# A nanobody against a ribosomal L7Ae-family protein

The starting design is a 126-residue nanobody (VHH) that sets all three CDR loops against a ribosomal L7Ae/L30e/S12e/Gadd45 family protein from Eubacteriales. All structures and binding effects described here are computed, not measured.

Target sequence: MDNRLLSLLGIARRAGKLCLGSDAVQETALKGGCPLILFASDLSPRTARTVLAAAAKGNVETATLRENMDEIGCAIGKRTGVIAVNDKGFAKKLLALNAED

Starting nanobody, numbered sequentially rather than by an antibody scheme: QVQLVESGGGLVQAGDSLRLSCAASGRTSFLLIIAWFRQAPGKEREFVAAIILLDGSPYYADSVRGRFTISKDNAKNTVNLRMNSLKSEDTAIYYCAATNGARFSGFPESDSYKYWGQGTQVTVSS

Predicted starting complex, target first:
Amino acid sequence: MDNRLLSLLGIARRAGKLCLGSDAVQETALKGGCPLILFASDLSPRTARTVLAAAAKGNVETATLRENMDEIGCAIGKRTGVIAVNDKGFAKKLLALNAED
Amino acid sequence: QVQLVESGGGLVQAGDSLRLSCAASGRTSFLLIIAWFRQAPGKEREFVAAIILLDGSPYYADSVRGRFTISKDNAKNTVNLRMNSLKSEDTAIYYCAATNGARFSGFPESDSYKYWGQGTQVTVSS
């Protein structure tokens, strides 16, 4: 599948630039923030509310992906609905790809 | 592509209620926030209300808090704005807007929103 966003997400994972999962991402957001938090399209409302509260306190940019947790899992090797991107370069590129129609 | 279409505007008397709807179509699963903005003649566009689609949390401008309610209808893929106790100051064109990403500080900022509807007129006469 030719999905440029998921491919880049895989590269970012292998580069050690992602933080995965609700608890770890909340901690990152509260401890000084990060460039970007990404949500899977099928993230549960309960988890979304908790992570969004942390992101609000850190004033962290958040975005919802078109891809669901299964698609993310296939691309990065771990099924998750919440990802922090800890690198400004990857964050900028991921946001640009996600904004494309 | 995402398209937003507003409906429900009209002419009402002060104290009346109206219900606006924003129908979202296209690839909408990646949207983070749908919001309402309004613009009166000669004034800057101003934030009215927003709803975070993932969790349903609403946010309101101080000028409408307690009078307006934003909610979503997942079955119809619409976001509604119920406007009670309308005042002449609420007269404006109301725009539905959406974005796939934002910071909390950007929720009331029109520049945070990528997709816009064409607007629906609300006129409140005394």

In CDR1, L32 rests on target strand residues F39 and T62, while F30 and R27 lie by target R66. In CDR2, L54 packs against target F39 and A48, and I52 and D55 lean on the target helix carrying P45, R49 and L52.

CDR3 supplies the hydrogen bonds. N100 and A102 pair backbone to backbone with target T64 and T62, R103 and S105 bond to target N59, and K114 and Y115 reach target A99 and D101. This design is the first baseline, the best so far, on which mutations are made.

## R27S/L32F/L54E

The predicted binding verdict on R27S/L32F/L54E is much worsened. The nanobody adopts another pose, with F32 on target L52 and A53, E54 only grazing the helix, and S27 without a lasting contact. A carboxylate plausibly suits the nonpolar site of L54 poorly.

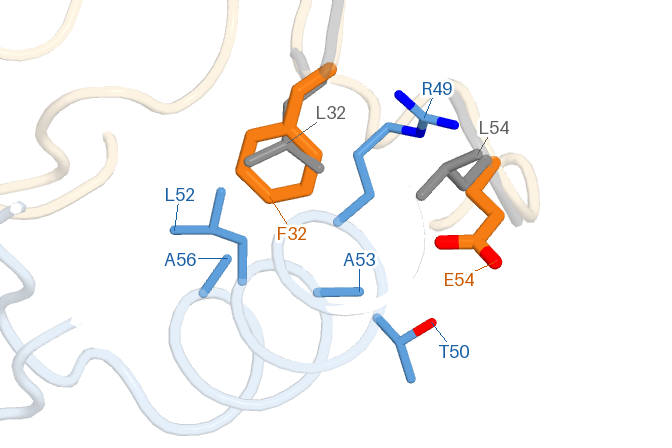
L54E and L32F near target R49, L52 and A53, with the old binder laid onto the new pose (old side chains gray, new orange, target blue). The close-ups each come from a single predicted structure, whose polar contacts are dashed; the text goes by what most predictions agree on, which may be fewer bonds.

## R103H/S105F

For R103H/S105F, the predicted outcome is a large loss of affinity. No reliable pose emerges. Both original CDR3 residues hydrogen-bond to target N59, and phenylalanine cannot replace the serine hydroxyl.

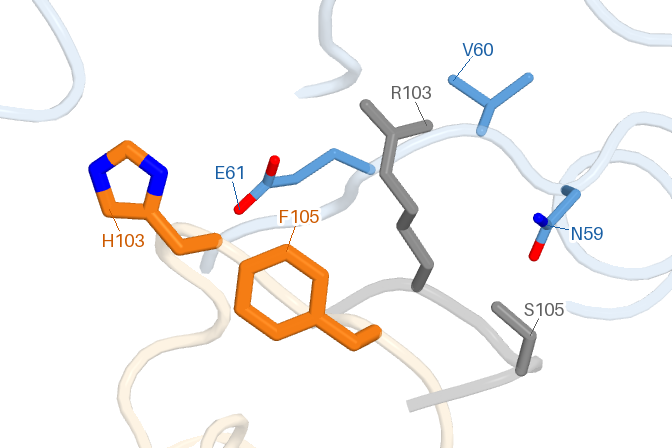
R103H and S105F overlaid on the earlier pose by target N59, V60 and E61.

## L54E/D55Y/Y115N

Of the baseline and the L54E/D55Y/Y115N variant, the baseline is by far the better predicted binder. The variant cannot be placed confidently. It alters both CDR2 contacts with target A48 and R49 and shortens the residue that reaches target D101, so the cause is ambiguous.

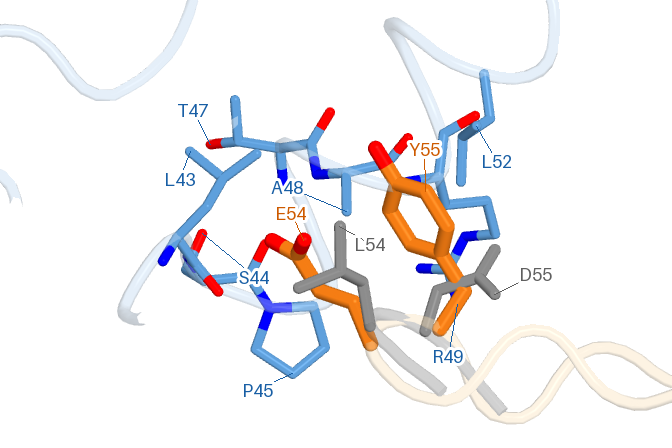
D55Y and L54E overlaid on the earlier pose by target P45, A48 and R49.

## S29F/F30E/L32E

With S29F/F30E/L32E, predicted binding worsens sharply. The pose is uncertain. S29 hardly meets the target, and glutamate at 30 might complement target R66, but charge at 32 would be costly to bury against target F39.

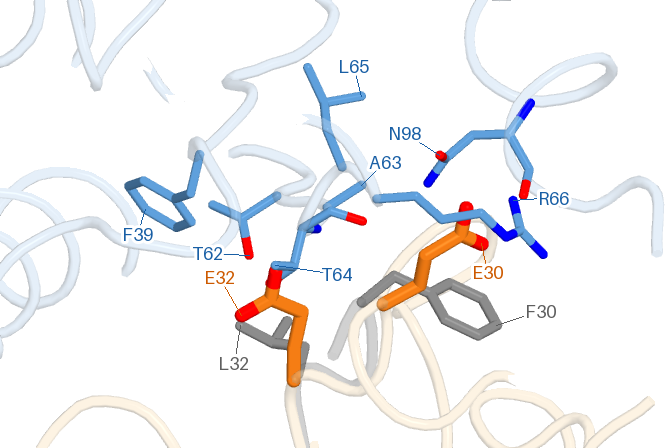
L32E and F30E overlaid on the earlier pose by target F39, T62 and R66.

## F30Q/L32V

The expected result of F30Q/L32V is a loss of affinity. The pose shifts: V32 sits on target R49 and L52, and Q30 leaves target R66 to brush R49. Valine may be too short to hold CDR1 on the strands.

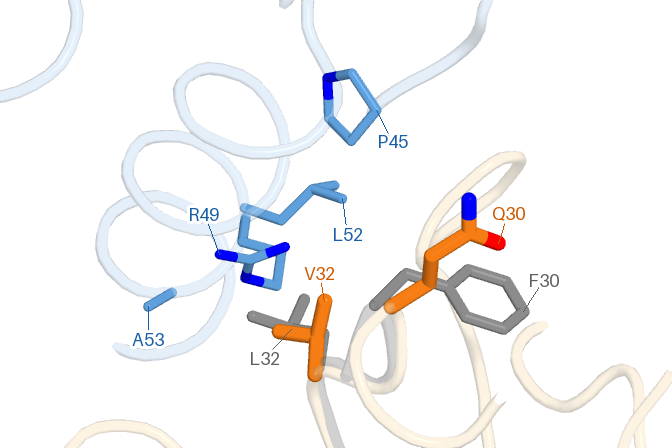
L32V and F30Q near target R49 and L52, with the old binder laid onto the new pose.

## F30Y/N100S/R103Y

Neither F30Y/N100S/R103Y nor the baseline is clearly the better predicted binder. Y30 adds a hydrogen bond to target R66, S100 keeps the backbone pairing, and K114 gains a salt bridge to target D101. However, Y103 and the backbone of S105 lose their bonds to target N59, perhaps cancelling the gains.

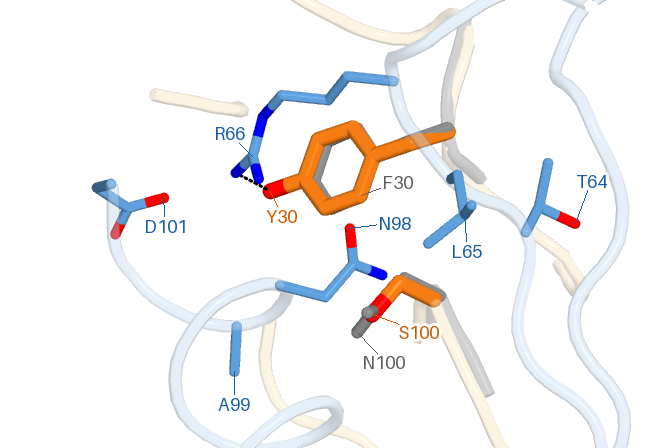
F30Y and N100S near target T64 and R66.

## F30N/R103P/K114R

The computed verdict on F30N/R103P/K114R is much weaker binding. No dependable pose remains to replace the contacts with target R66, N59 and A99. Proline is a plausible culprit, since it constrains the backbone beside the strand pairing at 102.

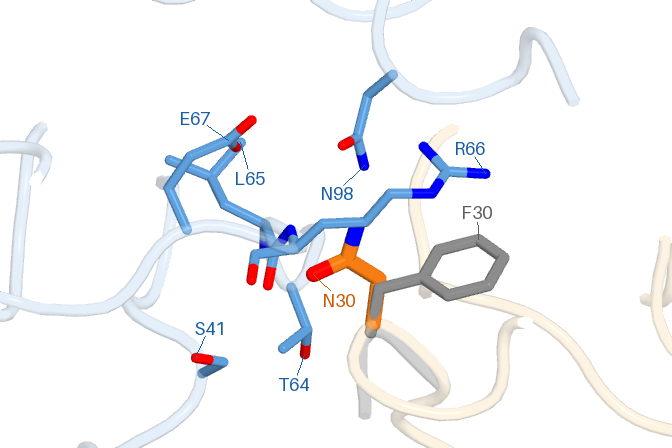
F30N overlaid on the earlier pose by target L65, R66 and N98.

## L32F/R103K

For L32F/R103K, the predicted outcome is a gain of affinity. F32 retains target F39 and T62 and also reaches L52, so the larger ring appears to bridge strands and helix. K103 still packs against target N59 and E61 without arginine's hydrogen bond, and A102 loses one bond to target T62.

Both mutations enter the baseline. The earlier setback involving L32F therefore probably owed more to its companions.

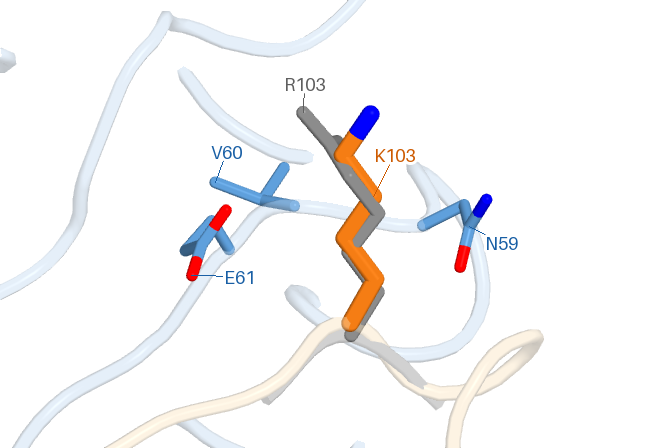
R103K beside target N59, V60 and E61.

## S29I/L54F/S105G

Between S29I/L54F/S105G and the new baseline, predicted binding strongly favors the baseline. The variant finds no convincing pose. Phenylalanine may not fit the space L54 fills by target F39 and A48, while glycine removes the hydroxyl that bonds to target N59.

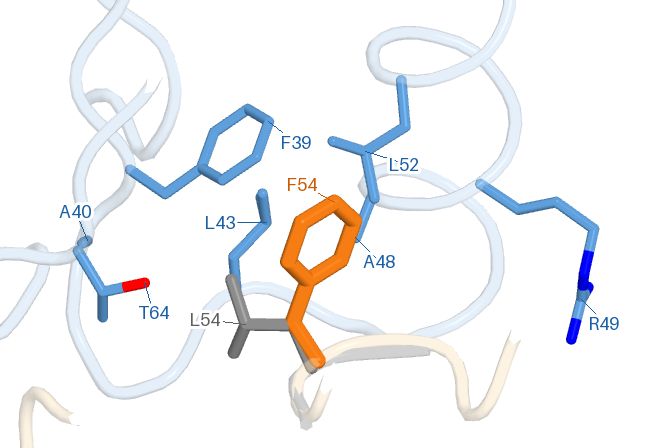
L54F overlaid on the earlier pose by target F39, L43 and A48.

## R27W/F104V

With R27W/F104V, modelled binding worsens. W27 scarcely touches target R66. In the baseline, F104 covers target L52, A55 and A56, whereas V104 reaches only A56, and both 104 and 105 lose backbone bonds to target N59. Valine may cover too little of the helix.

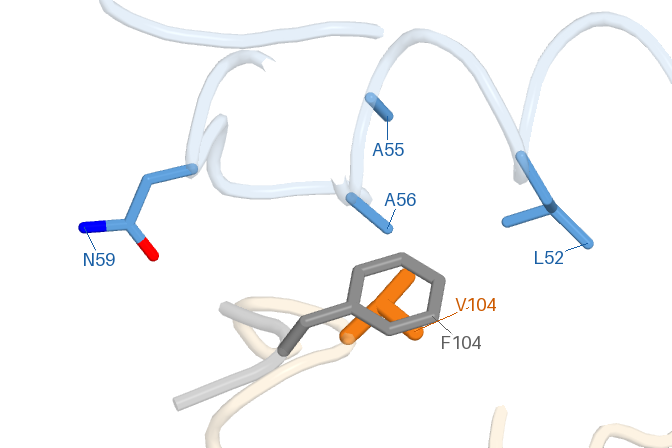
F104V facing target L52, A55, A56 and N59.

## L54A/S105N/K114A

The expected result of L54A/S105N/K114A is a steep loss of affinity. The complex has no trustworthy pose. The alanines remove most of the side chain packed on target F39 and the amine near target A99, and asparagine may not reproduce serine's bonding to target N59.

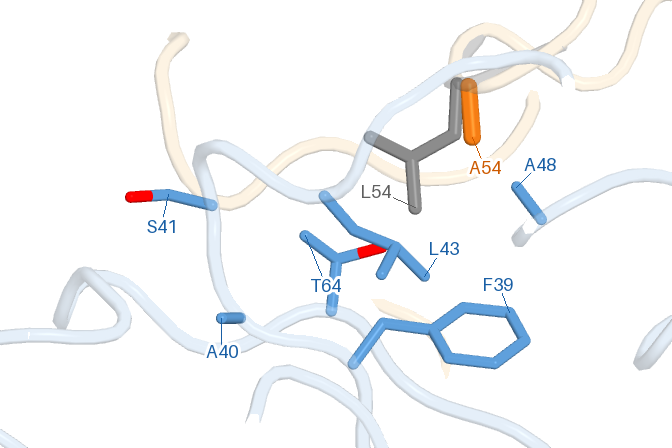
L54A overlaid on the earlier pose by target F39 and A48.

## D55V/A102Q

Of the baseline and D55V/A102Q, the baseline is predicted to bind far better. V55 keeps the packing on target P45, A48 and R49 and adds L52, though a backbone bond to R49 disappears. Q102 still pairs with target T62. These modest changes do not explain so large a drop.

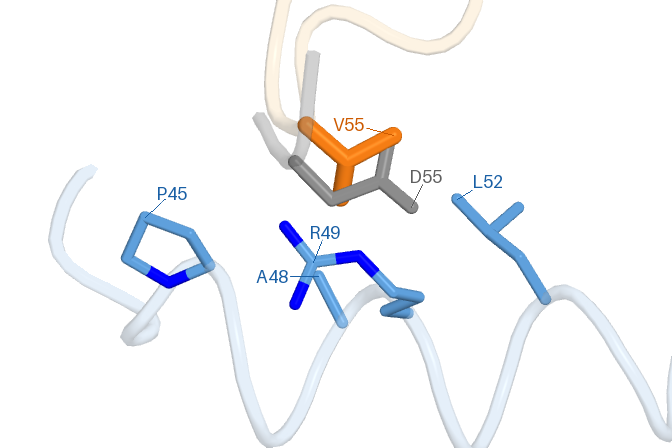
D55V against target P45, A48, R49 and L52.

## F30N/N100T/A102G

The predicted verdict on F30N/N100T/A102G is improved binding. Where F30 only packed on target R66, N30 also touches L65 and hydrogen-bonds to both the backbone and side chain of target N98, a role suited to an amide.

T100 and G102 preserve the strand pairing, and G102 adds a backbone bond to target E61, perhaps helped by glycine's flexibility. R27 and D55 gain packing on target R66 and L52, respectively. The credit cannot be divided, and all three mutations join the baseline.

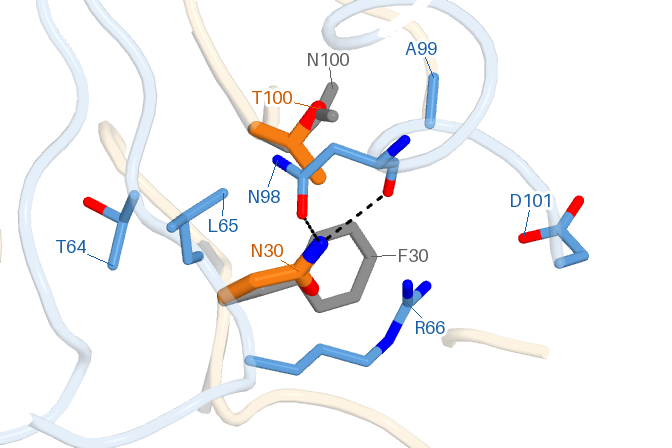
F30N and N100T near target T64, R66 and N98.

## R27Y/F32I

For R27Y/F32I, the computed outcome is a large loss of affinity. The pose changes, Y27 has no stable partner, and I32 leaves target F39 and T62 for R49 and L52. The resemblance to L32V suggests that β-branched residues fit poorly here.

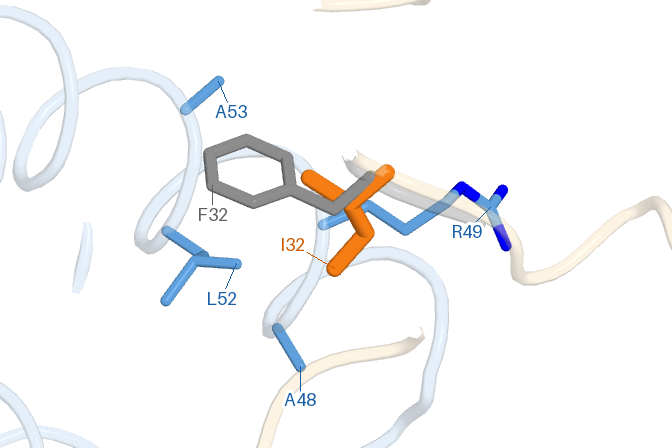
F32I near target R49 and L52, with the old binder laid onto the new pose.

## S105L/K114L

Of S105L/K114L and the baseline, the better predicted binder is the baseline. The leucines barely reach the target, giving up the hydrogen bonds to its N59 and A99 and the salt bridge to its D101. D55 and K103 also lose packing. These loop sites appear to need polar partners.

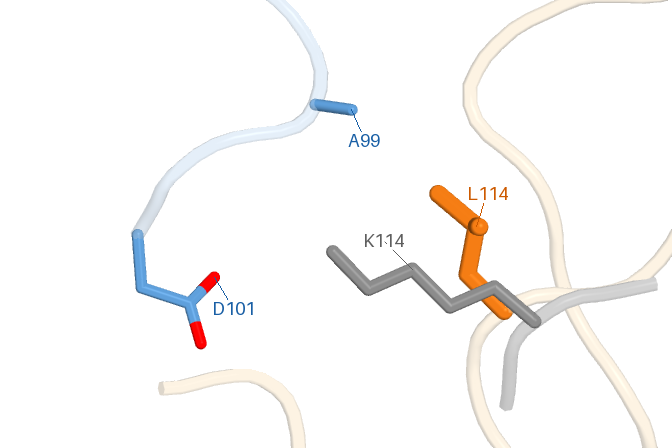
K114L beside target A99 and D101.

## R27P/K103R

With R27P/K103R, predicted binding holds steady. P27 gives up packing on target R66 but removes a like-charge pairing. R103 gains a hydrogen bond to target N59 and a salt bridge to target E61, without net benefit, so the baseline stays.

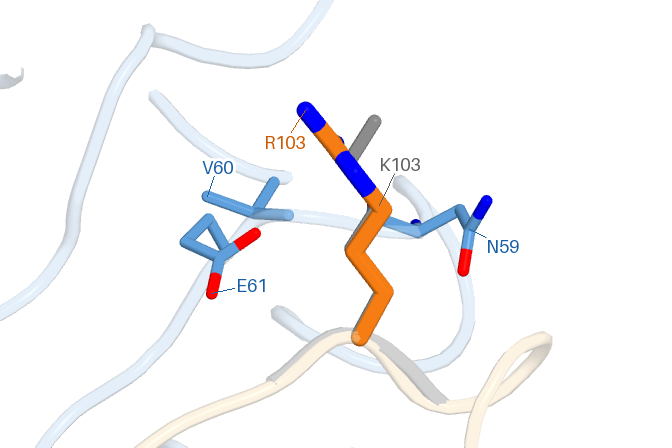
K103R beside target N59, V60 and E61.

## N30S/F104L

The expected outcome of N30S/F104L is a loss of affinity. S30 keeps target R66 but loses L65 and both bonds to N98, presumably for lack of reach. L104 packs on target L52 and A56, while the backbone bonds from 104 and 105 to target N59 disappear.

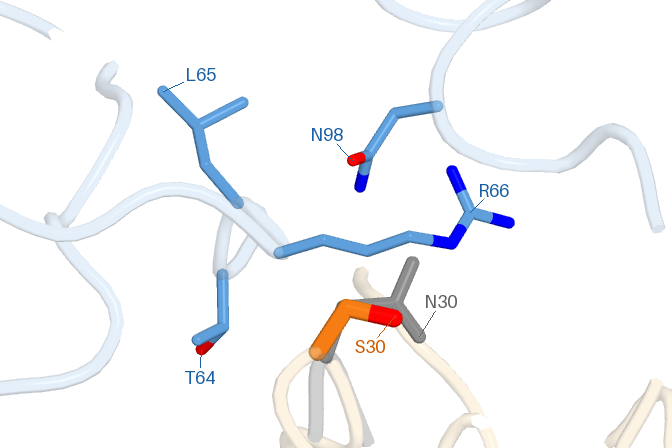
N30S near target L65, R66 and N98.

## N30Y/L31N/G101R

Between N30Y/L31N/G101R and the baseline, the baseline is predicted to bind much better. Y30 forfeits the bonds to target N98, and N31 loses a marginal touch on target T64. R101 gains a salt bridge to target E61 and packs on target L95, but F104, K114 and Y115 all lose hydrogen bonds. Its bulk may displace CDR3.

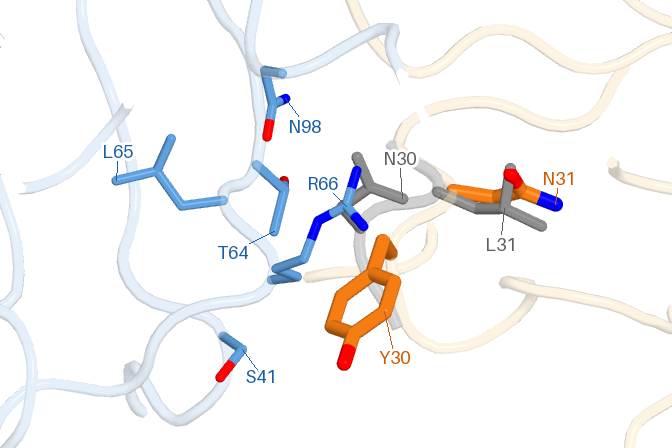
N30Y and L31N near target T64, R66 and N98.

## R27N/F104L

The computed verdict on R27N/F104L is about unchanged binding, and the baseline stays. N27 packs on target R66 without repelling it. L104 again meets target L52 and A56, with the same backbone bonds to N59 lost, and F32 slips off target F39. Since F104L is tolerated here, N30S probably caused the loss in N30S/F104L, unless R27N is compensating.

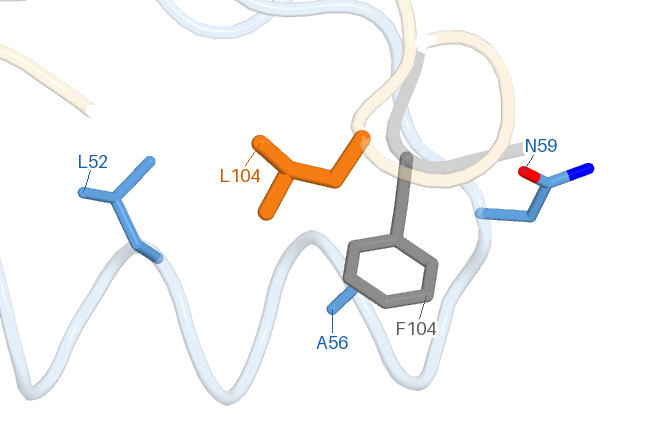
F104L facing target L52, A56 and N59.

## The resulting design

The best design overall carries F30N/L32F/N100T/A102G/R103K. It has a confidently modelled interface and is predicted to bind far better than the start.

Final sequence: QVQLVESGGGLVQAGDSLRLSCAASGRTSNLFIIAWFRQAPGKEREFVAAIILLDGSPYYADSVRGRFTISKDNAKNTVNLRMNSLKSEDTAIYYCAATTGGKFSGFPESDSYKYWGQGTQVTVSS

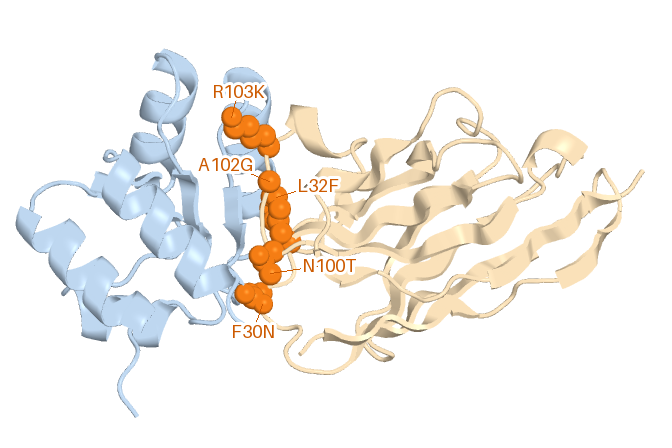
The final complex, with the target pale blue, the binder pale orange and the side chains that differ from the start as orange spheres.

## What this target wants

The predictions favor a nonpolar core, with binder F32 spanning target F39, L52 and T62, and binder L54 on target F39 and A48. Next to it, they favor CDR3 backbone pairing with target T62 and T64, through threonine at 100 and glycine at 102 in the best design.

Around the edge, the favored binder residues are polar: N30 for target N98, S105 for target N59, and K114 and Y115 for the target's C-terminal loop. Position 103 accepts lysine or arginine, 104 phenylalanine or leucine, and 27 seems fairly permissive.

The predictions disfavor charged or β-branched residues at 32, proline at 103, bulk at 101, and replacing L54, D55 or S105. Because every design changes several residues, these are inferences from combinations rather than single-residue effects.